Editing a nanobody against Immunity protein 51

The surface this nanobody covers on Immunity protein 51, from Actinomycetes, is a stretch of beta strands bordered by loops and both ends of the chain. Aromatic rings and prolines offer places for nonpolar contact, while aspartates, glutamines and exposed backbone offer polar partners. The structures here are computed, not measured, so read every effect on binding as a prediction.

Target sequence: MPFLVVERDQFVARFPASPADDLEQLEDQDFYVTLTGGPTYYATVMTLGAIDAALRRWAVTGEAAGGRYFFTTDLVITPRPGLTAMIDAIEGLVREGEIGGACQVIPDPT

Starting nanobody: QVQLVESGGGLVQPGRSLRLSCAASGYLFRRQFMAWYRQAPGKQRELVASIQARGSANYADSVKGRFTISRDNGKNTVYLQMNSLKPEDTAVYYCNVVLYDYWGQGTQVTVSS

The two are predicted to dock like this:
């Protein structure tokens, strides 16, 4: 499955999604963000609603001690769903030089 | 940097089930977008199912409702549960780390009377 790709002046963001998905309803999305010249970061972008939904699901499945906590590295929270809001947040982190403190570096894609 | 080993294939009758496993190695497995592909003799390799790091899944139309992809990040393993198998599901099934284009050796699934 190909990644969908969004290009900006300072980075390229790759994210797994189907063309059939409603991209402006996304609430929980992984991104692979490659800065011009490197490096590449992994980012998880979620709404508060998506975090709540995960905690409720884990209360049933037993993950995270039955939803007793939410923890992930590389988390960016947006107040609104959708690809536009998520990319704007990533772009803000890149422009402010904050993505390296927020997100894990991963090997650049081939 | 990532090694992928598929298992669980075999010969089964139509209508039966199989569960494939893909054992992966690597410190960053929990951040990887993973996929299952299949290739029948004489055909192009095709996407079957994919799963994001935190478990969001997508499926080819031909397998929706019959196959389920899942992952256990604690075991660095991706699974493909294949129910209601049909002869057209016969193929070698490959595990793939999509971002880096890493592939396993494949496991054969044969659905025949």
């Amino acid at each position: 499955m190909p990644f969908l790709v969004v290009e900006r002046d300072q980075f390229v963001a790759r994210f797994p999604a189907s063309p059939a998905d409603d991209l402006e309803q996304l609430e929980d999305q992984d991104f692979y963000v490659t800065l011009t010249g490197g490096p590449t970061y992994y980012a998880t972008v979620m709404t508060l609603g998506a975090i709540d939904a995960a905690l409720r699901r884990w209360a049933v499945t037993g993950e995270a001690a039955g939803g007793r906590y939410f923890f992930t590295t590389d988390l960016v929270i947006t107040p609104r769903p959708g690809l536009t809001a998520m990319i704007d947040a990533i772009e803000g982190l890149v422009r402010e030089g904050e993505i390296g403190g927020a997100c894990q570096v991963i090997p650049d894609p081939t | 940097q990532v090694q992928l080993v598929e298992s669980g294939g075999g010969l089964v009758q139509p209508g039966r089930s199989l569960r494939l496993s893909c054992a992966a190695s690597g410190y960053l497995f929990r951040r990887q977008f993973m996929a299952w592909y299949r290739q029948a003799p004489g055909k192009q390799r095709e996407l079957v199912a994919s799963i994001q790091a935190r478990g969001s899944a997508n499926y080819a139309d031909s397998v929706k409702g019959r196959f389920t992809i899942s992952r256990d990040n604690g075991k660095n393993t991706v699974y493909l549960q294949m129910n209601s198998l049909k002869p057209e599901d016969t193929a070698v099934y490959y595990c793939n780390v999509v971002l880096y284009d890493y592939w396993g050796q494949g496991t054969q699934v044969t659905v025949s009377s």

Residues are numbered sequentially along each chain, not by an antibody scheme. All three binding loops, CDR1, CDR2 and CDR3, meet the target. Each variant is made from, and compared with, the best design so far, called the parent.

The first edit is R54D in CDR2, where the arginine lies against target T44 and M46. The result is a large predicted loss, and the variant has no reliable placement on the target. Target D28 and D30 are close by, so repulsion between negative charges is a likely cause.

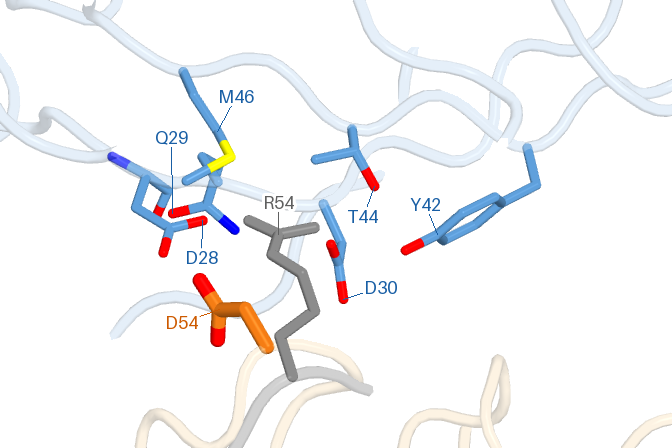
R54D laid onto the parent's pose, with the old side chain gray, the new one orange, and target residues including D28, D30 and T44 blue. In every panel, a dashed line is a polar contact in that particular model; the text goes by what most predictions agree on, which may be fewer bonds.

Next come R31Y in CDR1 and L99T and Y100F in CDR3. R31 forms a salt bridge with target D74, L99 sits among target F3, Y32 and P109, and Y100 rests on target P107 and P109. The combination is predicted to impair binding. Its pose is uncertain, though a small, polar threonine may be a poor substitute for leucine among those rings.

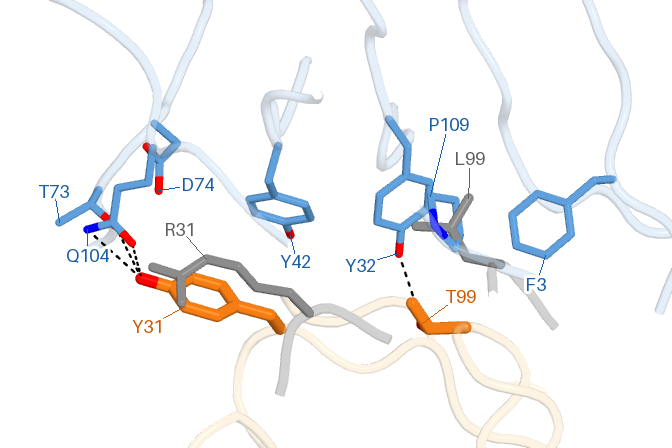
R31Y and L99T with target F3, Y32, Y42 and D74.

Another variant combines Q32I, A53N and Y100L, one in each loop. Binder Q32 grazes target Y32, A53 hydrogen bonds through its backbone to target D30, and Y100 covers target P107 and P109. This is a predicted loss, with no dependable pose. Taking the ring away from the prolines could contribute, but the edits cannot be separated.

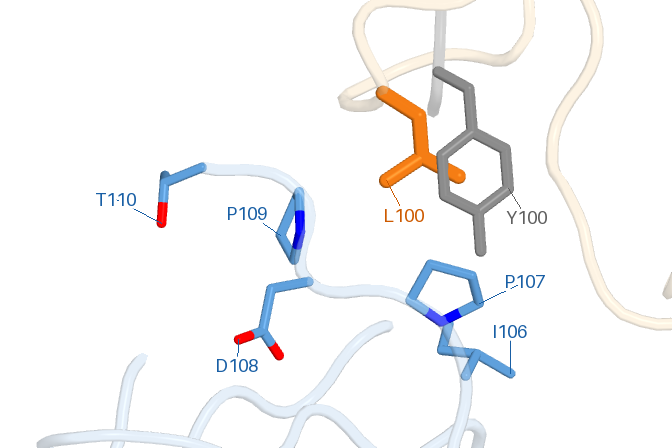
Y100L beside target I106 through T110.

R31Y is then joined by Q52D and N58D in CDR2 and V98P in CDR3. R31 bonds to target T73 and D74, Q52 to the backbone of target D30, N58 brushes target S18 and D21, and V98 touches target F3. Predicted binding is impaired, and the new contacts are unresolved. Adding aspartates near an acidic patch is one plausible cost.

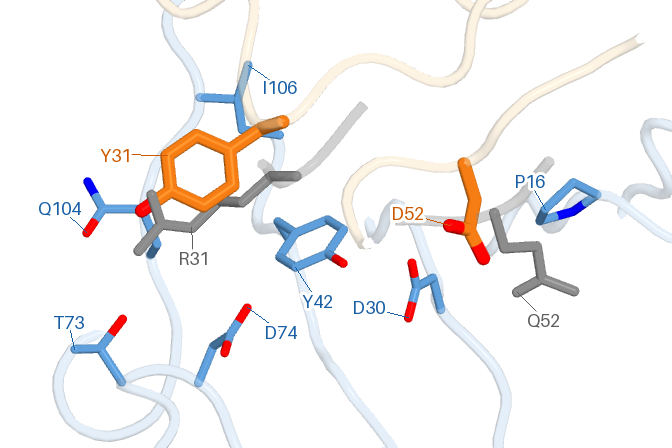
R31Y and Q52D with target P16, D30, Y42 and D74.

A53R, R54L and Y100N change residues that meet target D30, target T44 and M46, and target P107 and P109, respectively. Together they bring a predicted loss. No trustworthy pose emerges, but asparagine probably offers the prolines less surface than tyrosine does.

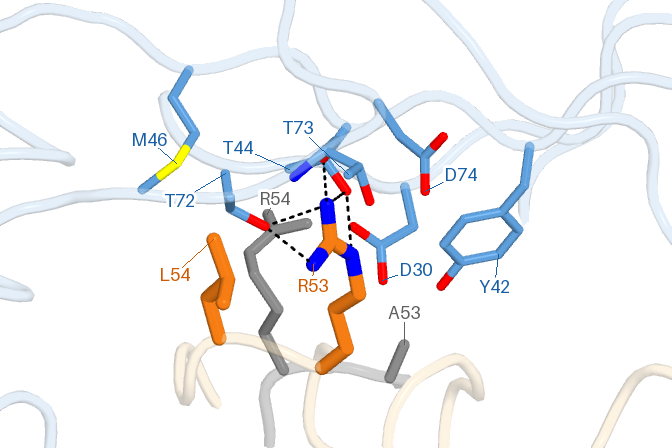
R54L and A53R with target D30, Y42, T44 and M46.

The next variant pairs R31F with V98W, L99H and Y100L. It replaces the salt bridge partner of target D74 and the CDR3 stretch covering target F3, Y32, P107 and P109. These edits are predicted to impair binding, and the pose is again unsettled. Reshaping so much of CDR3 may spoil its nonpolar fit.

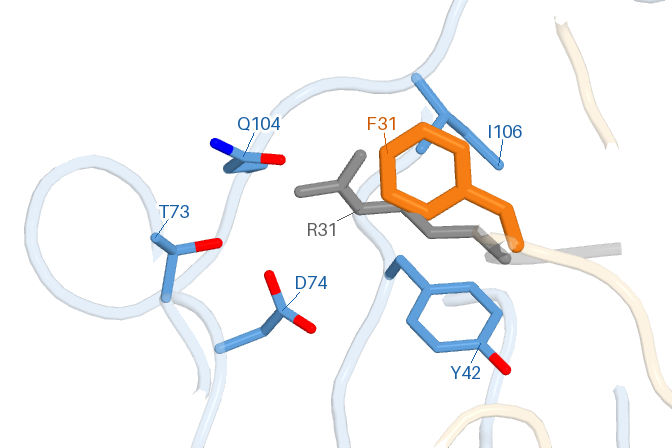
R31F with target Y42, T73, D74 and Q104.

R31G removes a side chain that touches target Y42 and Q104, hydrogen bonds to target T73 and pairs with target D74. Predicted binding is about unchanged, and the parent stays. Glycine keeps only the backbone hydrogen bond to target Y32. The arginine's contacts therefore seem to add little overall, perhaps because ordering and desolvating a long, charged side chain is costly.

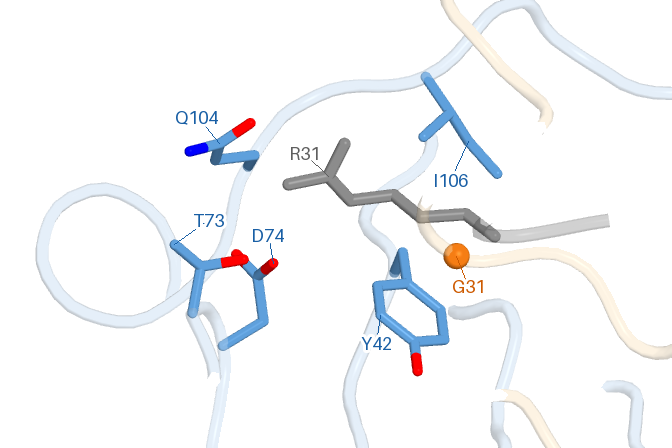
R31G with target Y42, T73, D74 and I106.

L99I swaps the leucine nestled against target F3, Y32 and P109 for its isomer. A large predicted loss follows, leaving no reliable pose. Isoleucine is similarly hydrophobic but branches closer to the backbone, which suggests that this site depends on shape as well as nonpolar character.

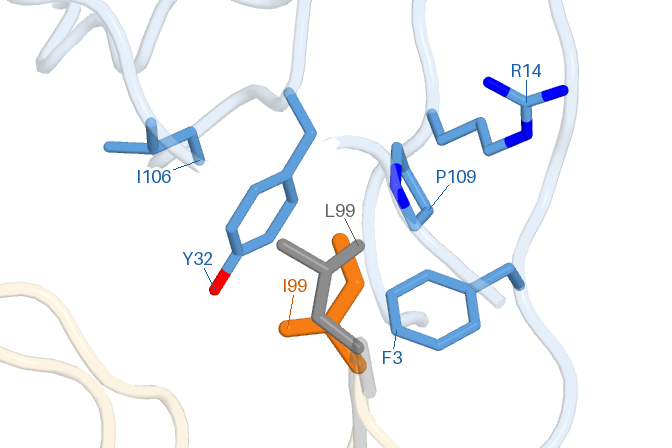
L99I with target F3, Y32, I106 and P109.

S56K alters a CDR2 serine that has no lasting contact with the target. It is predicted to improve binding, and this variant becomes the parent. The lysine makes a salt bridge with target D21, so length and positive charge likely help at this acidic edge. Elsewhere, R31 gains contact with target I106 and A53 with target Y42, while Q52 and A53 lose hydrogen bonds to target D30.

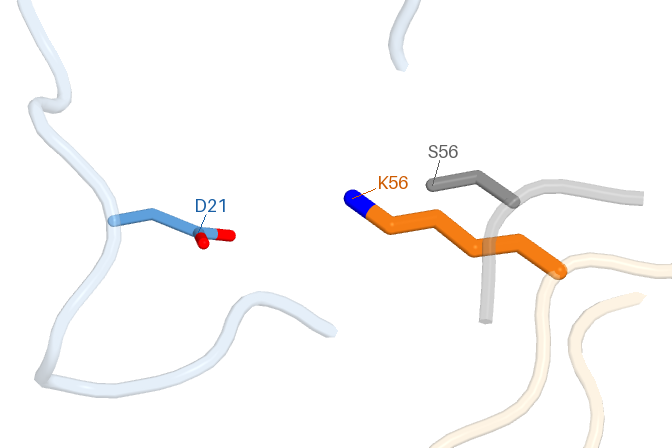
S56K with target D21.

On that parent come Y27V in CDR1, R54M and Y100V. Y27 has no steady partner, R54 now forms salt bridges with target D28 and D30, and Y100 meets target I106 and P109. The outcome is a predicted loss. The nanobody shifts, with M54 against target M46, W58, F70 and T72, and V100 touching only target P109. The lost salt bridges and smaller CDR3 side chain may both matter.

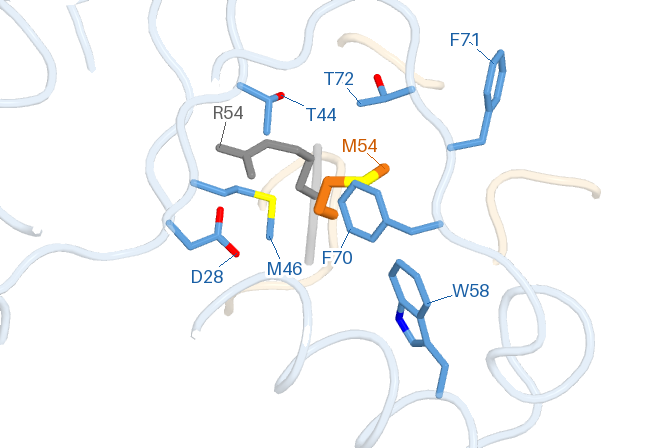
R54M, with the parent laid onto the new pose, near target M46, W58 and F70.

R54H alone replaces the arginine that pairs with target D28 and D30 and leans on target T44. This edit is predicted to impair binding. Histidine keeps the threonine contact but not the salt bridges, and R31 loses its backbone bond to target Y32. In this parent, a mostly neutral histidine apparently offers too little in exchange for the charge.

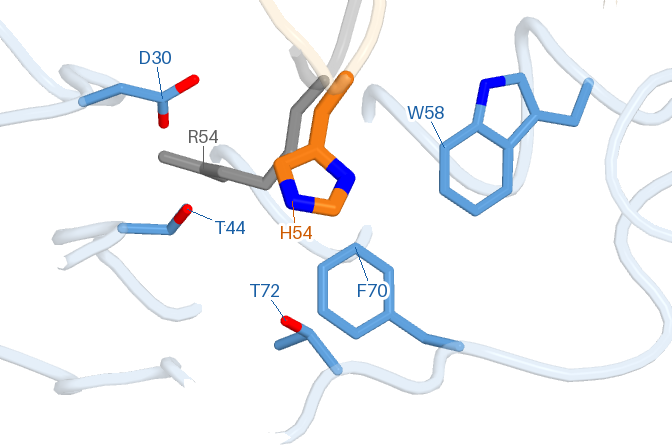
R54H, with the parent laid onto the new pose, near target D30, T44 and W58.

F33Y adds a hydroxyl to a CDR1 ring lying against target F3, P16 and Y32. Predicted binding holds level, so the edit is not kept. Tyrosine preserves those contacts and hydrogen bonds to the backbone of target M1, which may only repay the cost of taking the hydroxyl out of water.

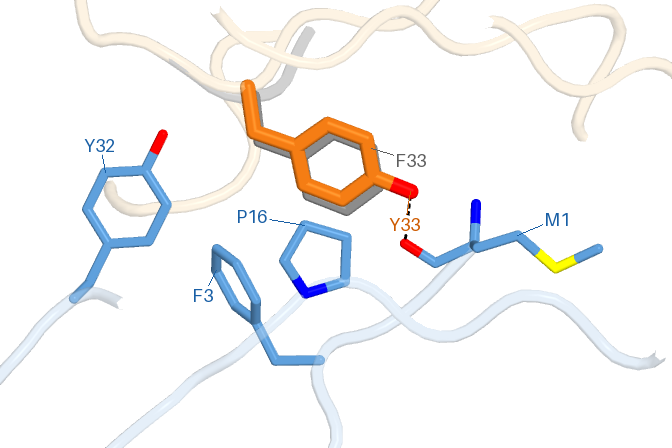
F33Y with target M1, F3, P16 and Y32.

Next door, Q32L changes a glutamine that only skims target Y32 and I106. There is no clear predicted change, and the parent stands. Leucine is just as loosely engaged, consistent with a side chain at the margin of the interface.

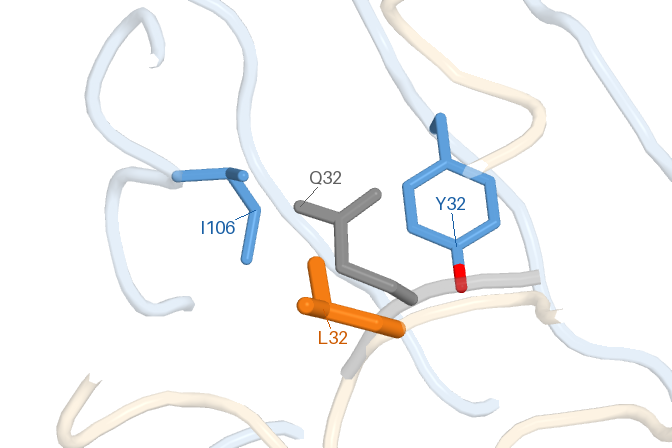
Q32L with target Y32 and I106.

R54F puts an aromatic ring in place of the arginine bridging target D28 and D30. The prediction is about even, and the parent is retained. Phenylalanine settles against target T44, M46, W58, F70 and T72, with a backbone bond to target R57. Contact with this largely nonpolar patch plausibly offsets the missing salt bridges.

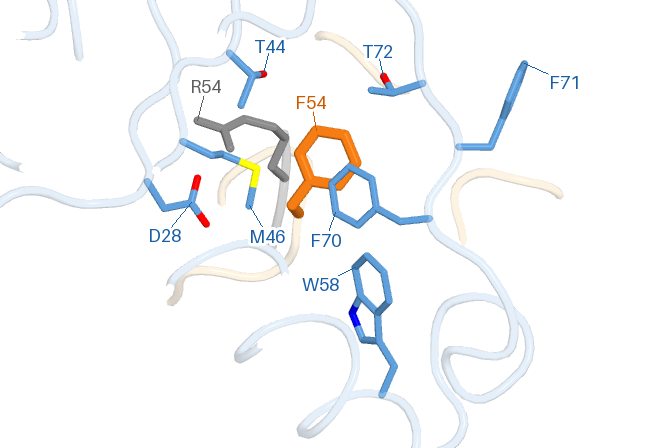
R54F, with the parent laid onto the new pose, near target M46, W58 and F70.

L28G, R31Y and F33L in CDR1 arrive with R54H. L28 touches target Q104, I106 and P107, R31 pairs with target D74, F33 covers target F3, P16 and Y32, and R54 bridges target D28 and D30. The set gives a predicted gain and becomes the parent.

G28 makes no lasting contact, Y31 lies on target Y42, Q104 and I106, and L33 still meets target F3 and P16. H54 hydrogen bonds to target D28 and D30, while Q52 gains bonds to target Q29 and the D30 backbone. Since R54H alone is a predicted loss, the CDR1 edits may let CDR2 sit differently, though no single edit can take the credit.

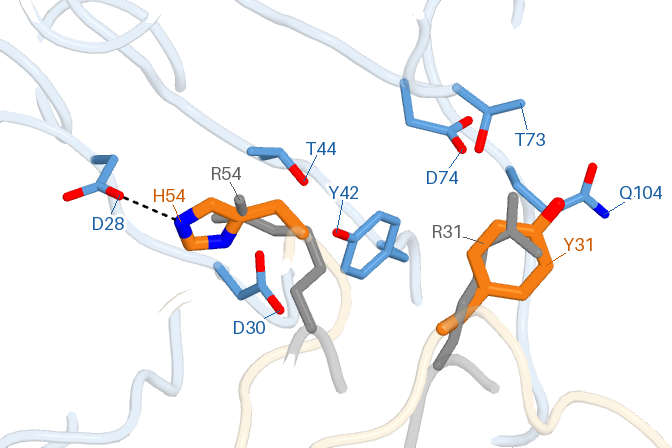
R31Y and R54H with target D28, D30, Y42 and Q104.

The following variant carries Y27F, R30F, K56R and L99Y. In CDR1, Y27 now bonds to the backbone of target V105 and R30 grazes target T73. K56 pairs with target D28, and L99 sits against target F3, Y32 and P109. The predicted loss is large. F27 lacks the backbone bond, R56 pairs with target D21, and Y99 leaves target F3 and P109 for T40 and I106. Tyrosine may be too big for the leucine's site, although the other edits could share the blame.

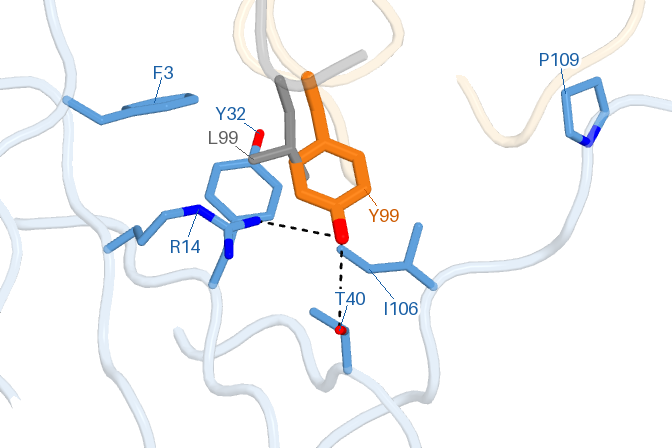
L99Y with target F3, Y32, T40 and P109.

V98P, now by itself, replaces the CDR3 valine touching target F3. It is predicted to improve binding and is carried forward. Proline touches the same ring, and framework L47 loses contact with target M1, so the contacts do not explain the result. An effect on loop shape is possible.

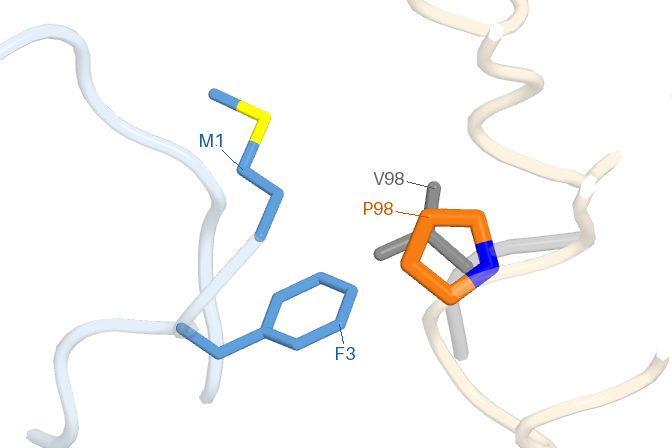
V98P with target M1 and F3.

F29I and Q32L in CDR1 are tried with P98G. F29 has no regular target partner, Q32 brushes target Y32 and I106, and P98 rests on target F3. A predicted gain makes this the new parent. I29 stays out of contact, while L32 and G98 only graze the target, leaving no obvious explanation at the interface. Glycine and proline might each permit a turn that valine disfavors, but P98G is not tested alone.

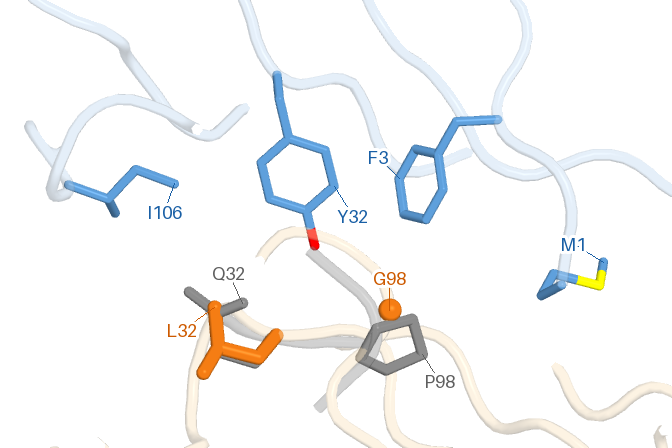
P98G and Q32L with target F3, Y32 and I106.

Y31L, L33Y, H54Y and G98I span all three loops. Y31 and L33 make backbone bonds to target Y32, H54 bonds to target D28 and D30, and G98 is just within reach of target F3. The variant is predicted to impair binding severely. The pose moves: L31 loses contact, Y33 bonds to target Y42, I98 bonds to target Y32, and Y54 lies against target M46, W58 and F70. The larger ring at 54 may favor that patch at the expense of the parent's hydrogen bonds.

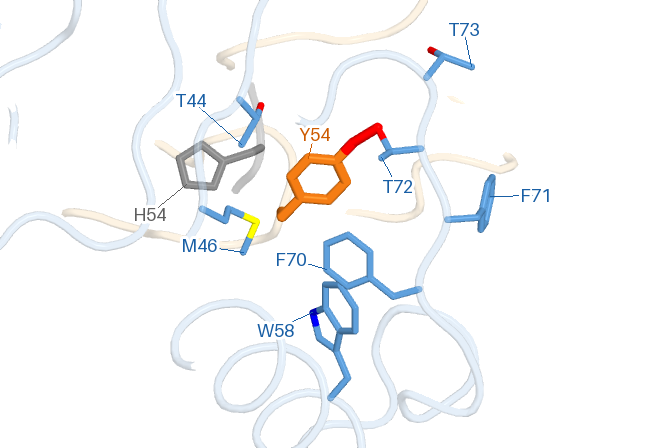
H54Y with target T44, M46, W58 and F70.

The best design overall is thus the parent produced by F29I, Q32L and P98G. Relative to the start it carries L28G, F29I, R31Y, Q32L, F33L, R54H, S56K and V98G, giving a large predicted gain and a confidently modeled interface.

Final nanobody: QVQLVESGGGLVQPGRSLRLSCAASGYGIRYLLMAWYRQAPGKQRELVASIQAHGKANYADSVKGRFTISRDNGKNTVYLQMNSLKPEDTAVYYCNVGLYDYWGQGTQVTVSS

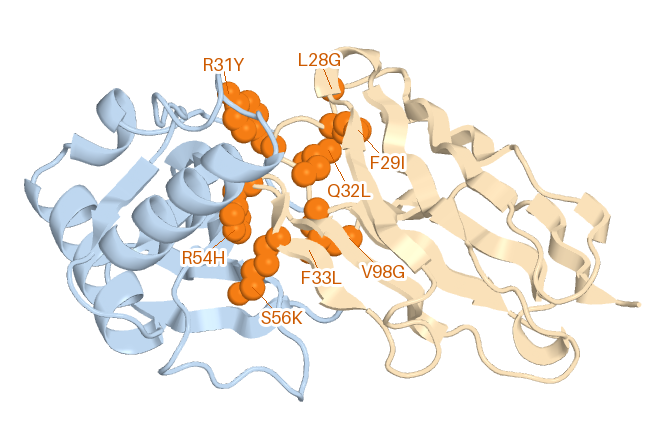
The final complex, with the target pale blue, the binder pale orange and side chains that differ from the start as orange spheres.

The predictions favor a binder that meets this target's acidic stretch with polar groups and its rings with well-fitted nonpolar ones. In CDR2, that means hydrogen bonding from Q52 and H54 and positive charge from K56, facing target D28 to D30. Histidine is favored only alongside the CDR1 edits; without them, arginine or phenylalanine fares better. In CDR1, Y31 and L33 hold target Y32 through backbone bonds, with the tyrosine's ring against target Y42, Q104 and I106. Framework Y37 and L47 meet target M1.

In CDR3, the predictions favor proline or glycine at 98, leucine at 99 against target F3, Y32 and P109, and tyrosine at 100 on the target's prolines, though that tyrosine is only ever edited in combination. They argue against aspartate in CDR2, most clearly at 54, and against replacing L99 even with a close chemical relative.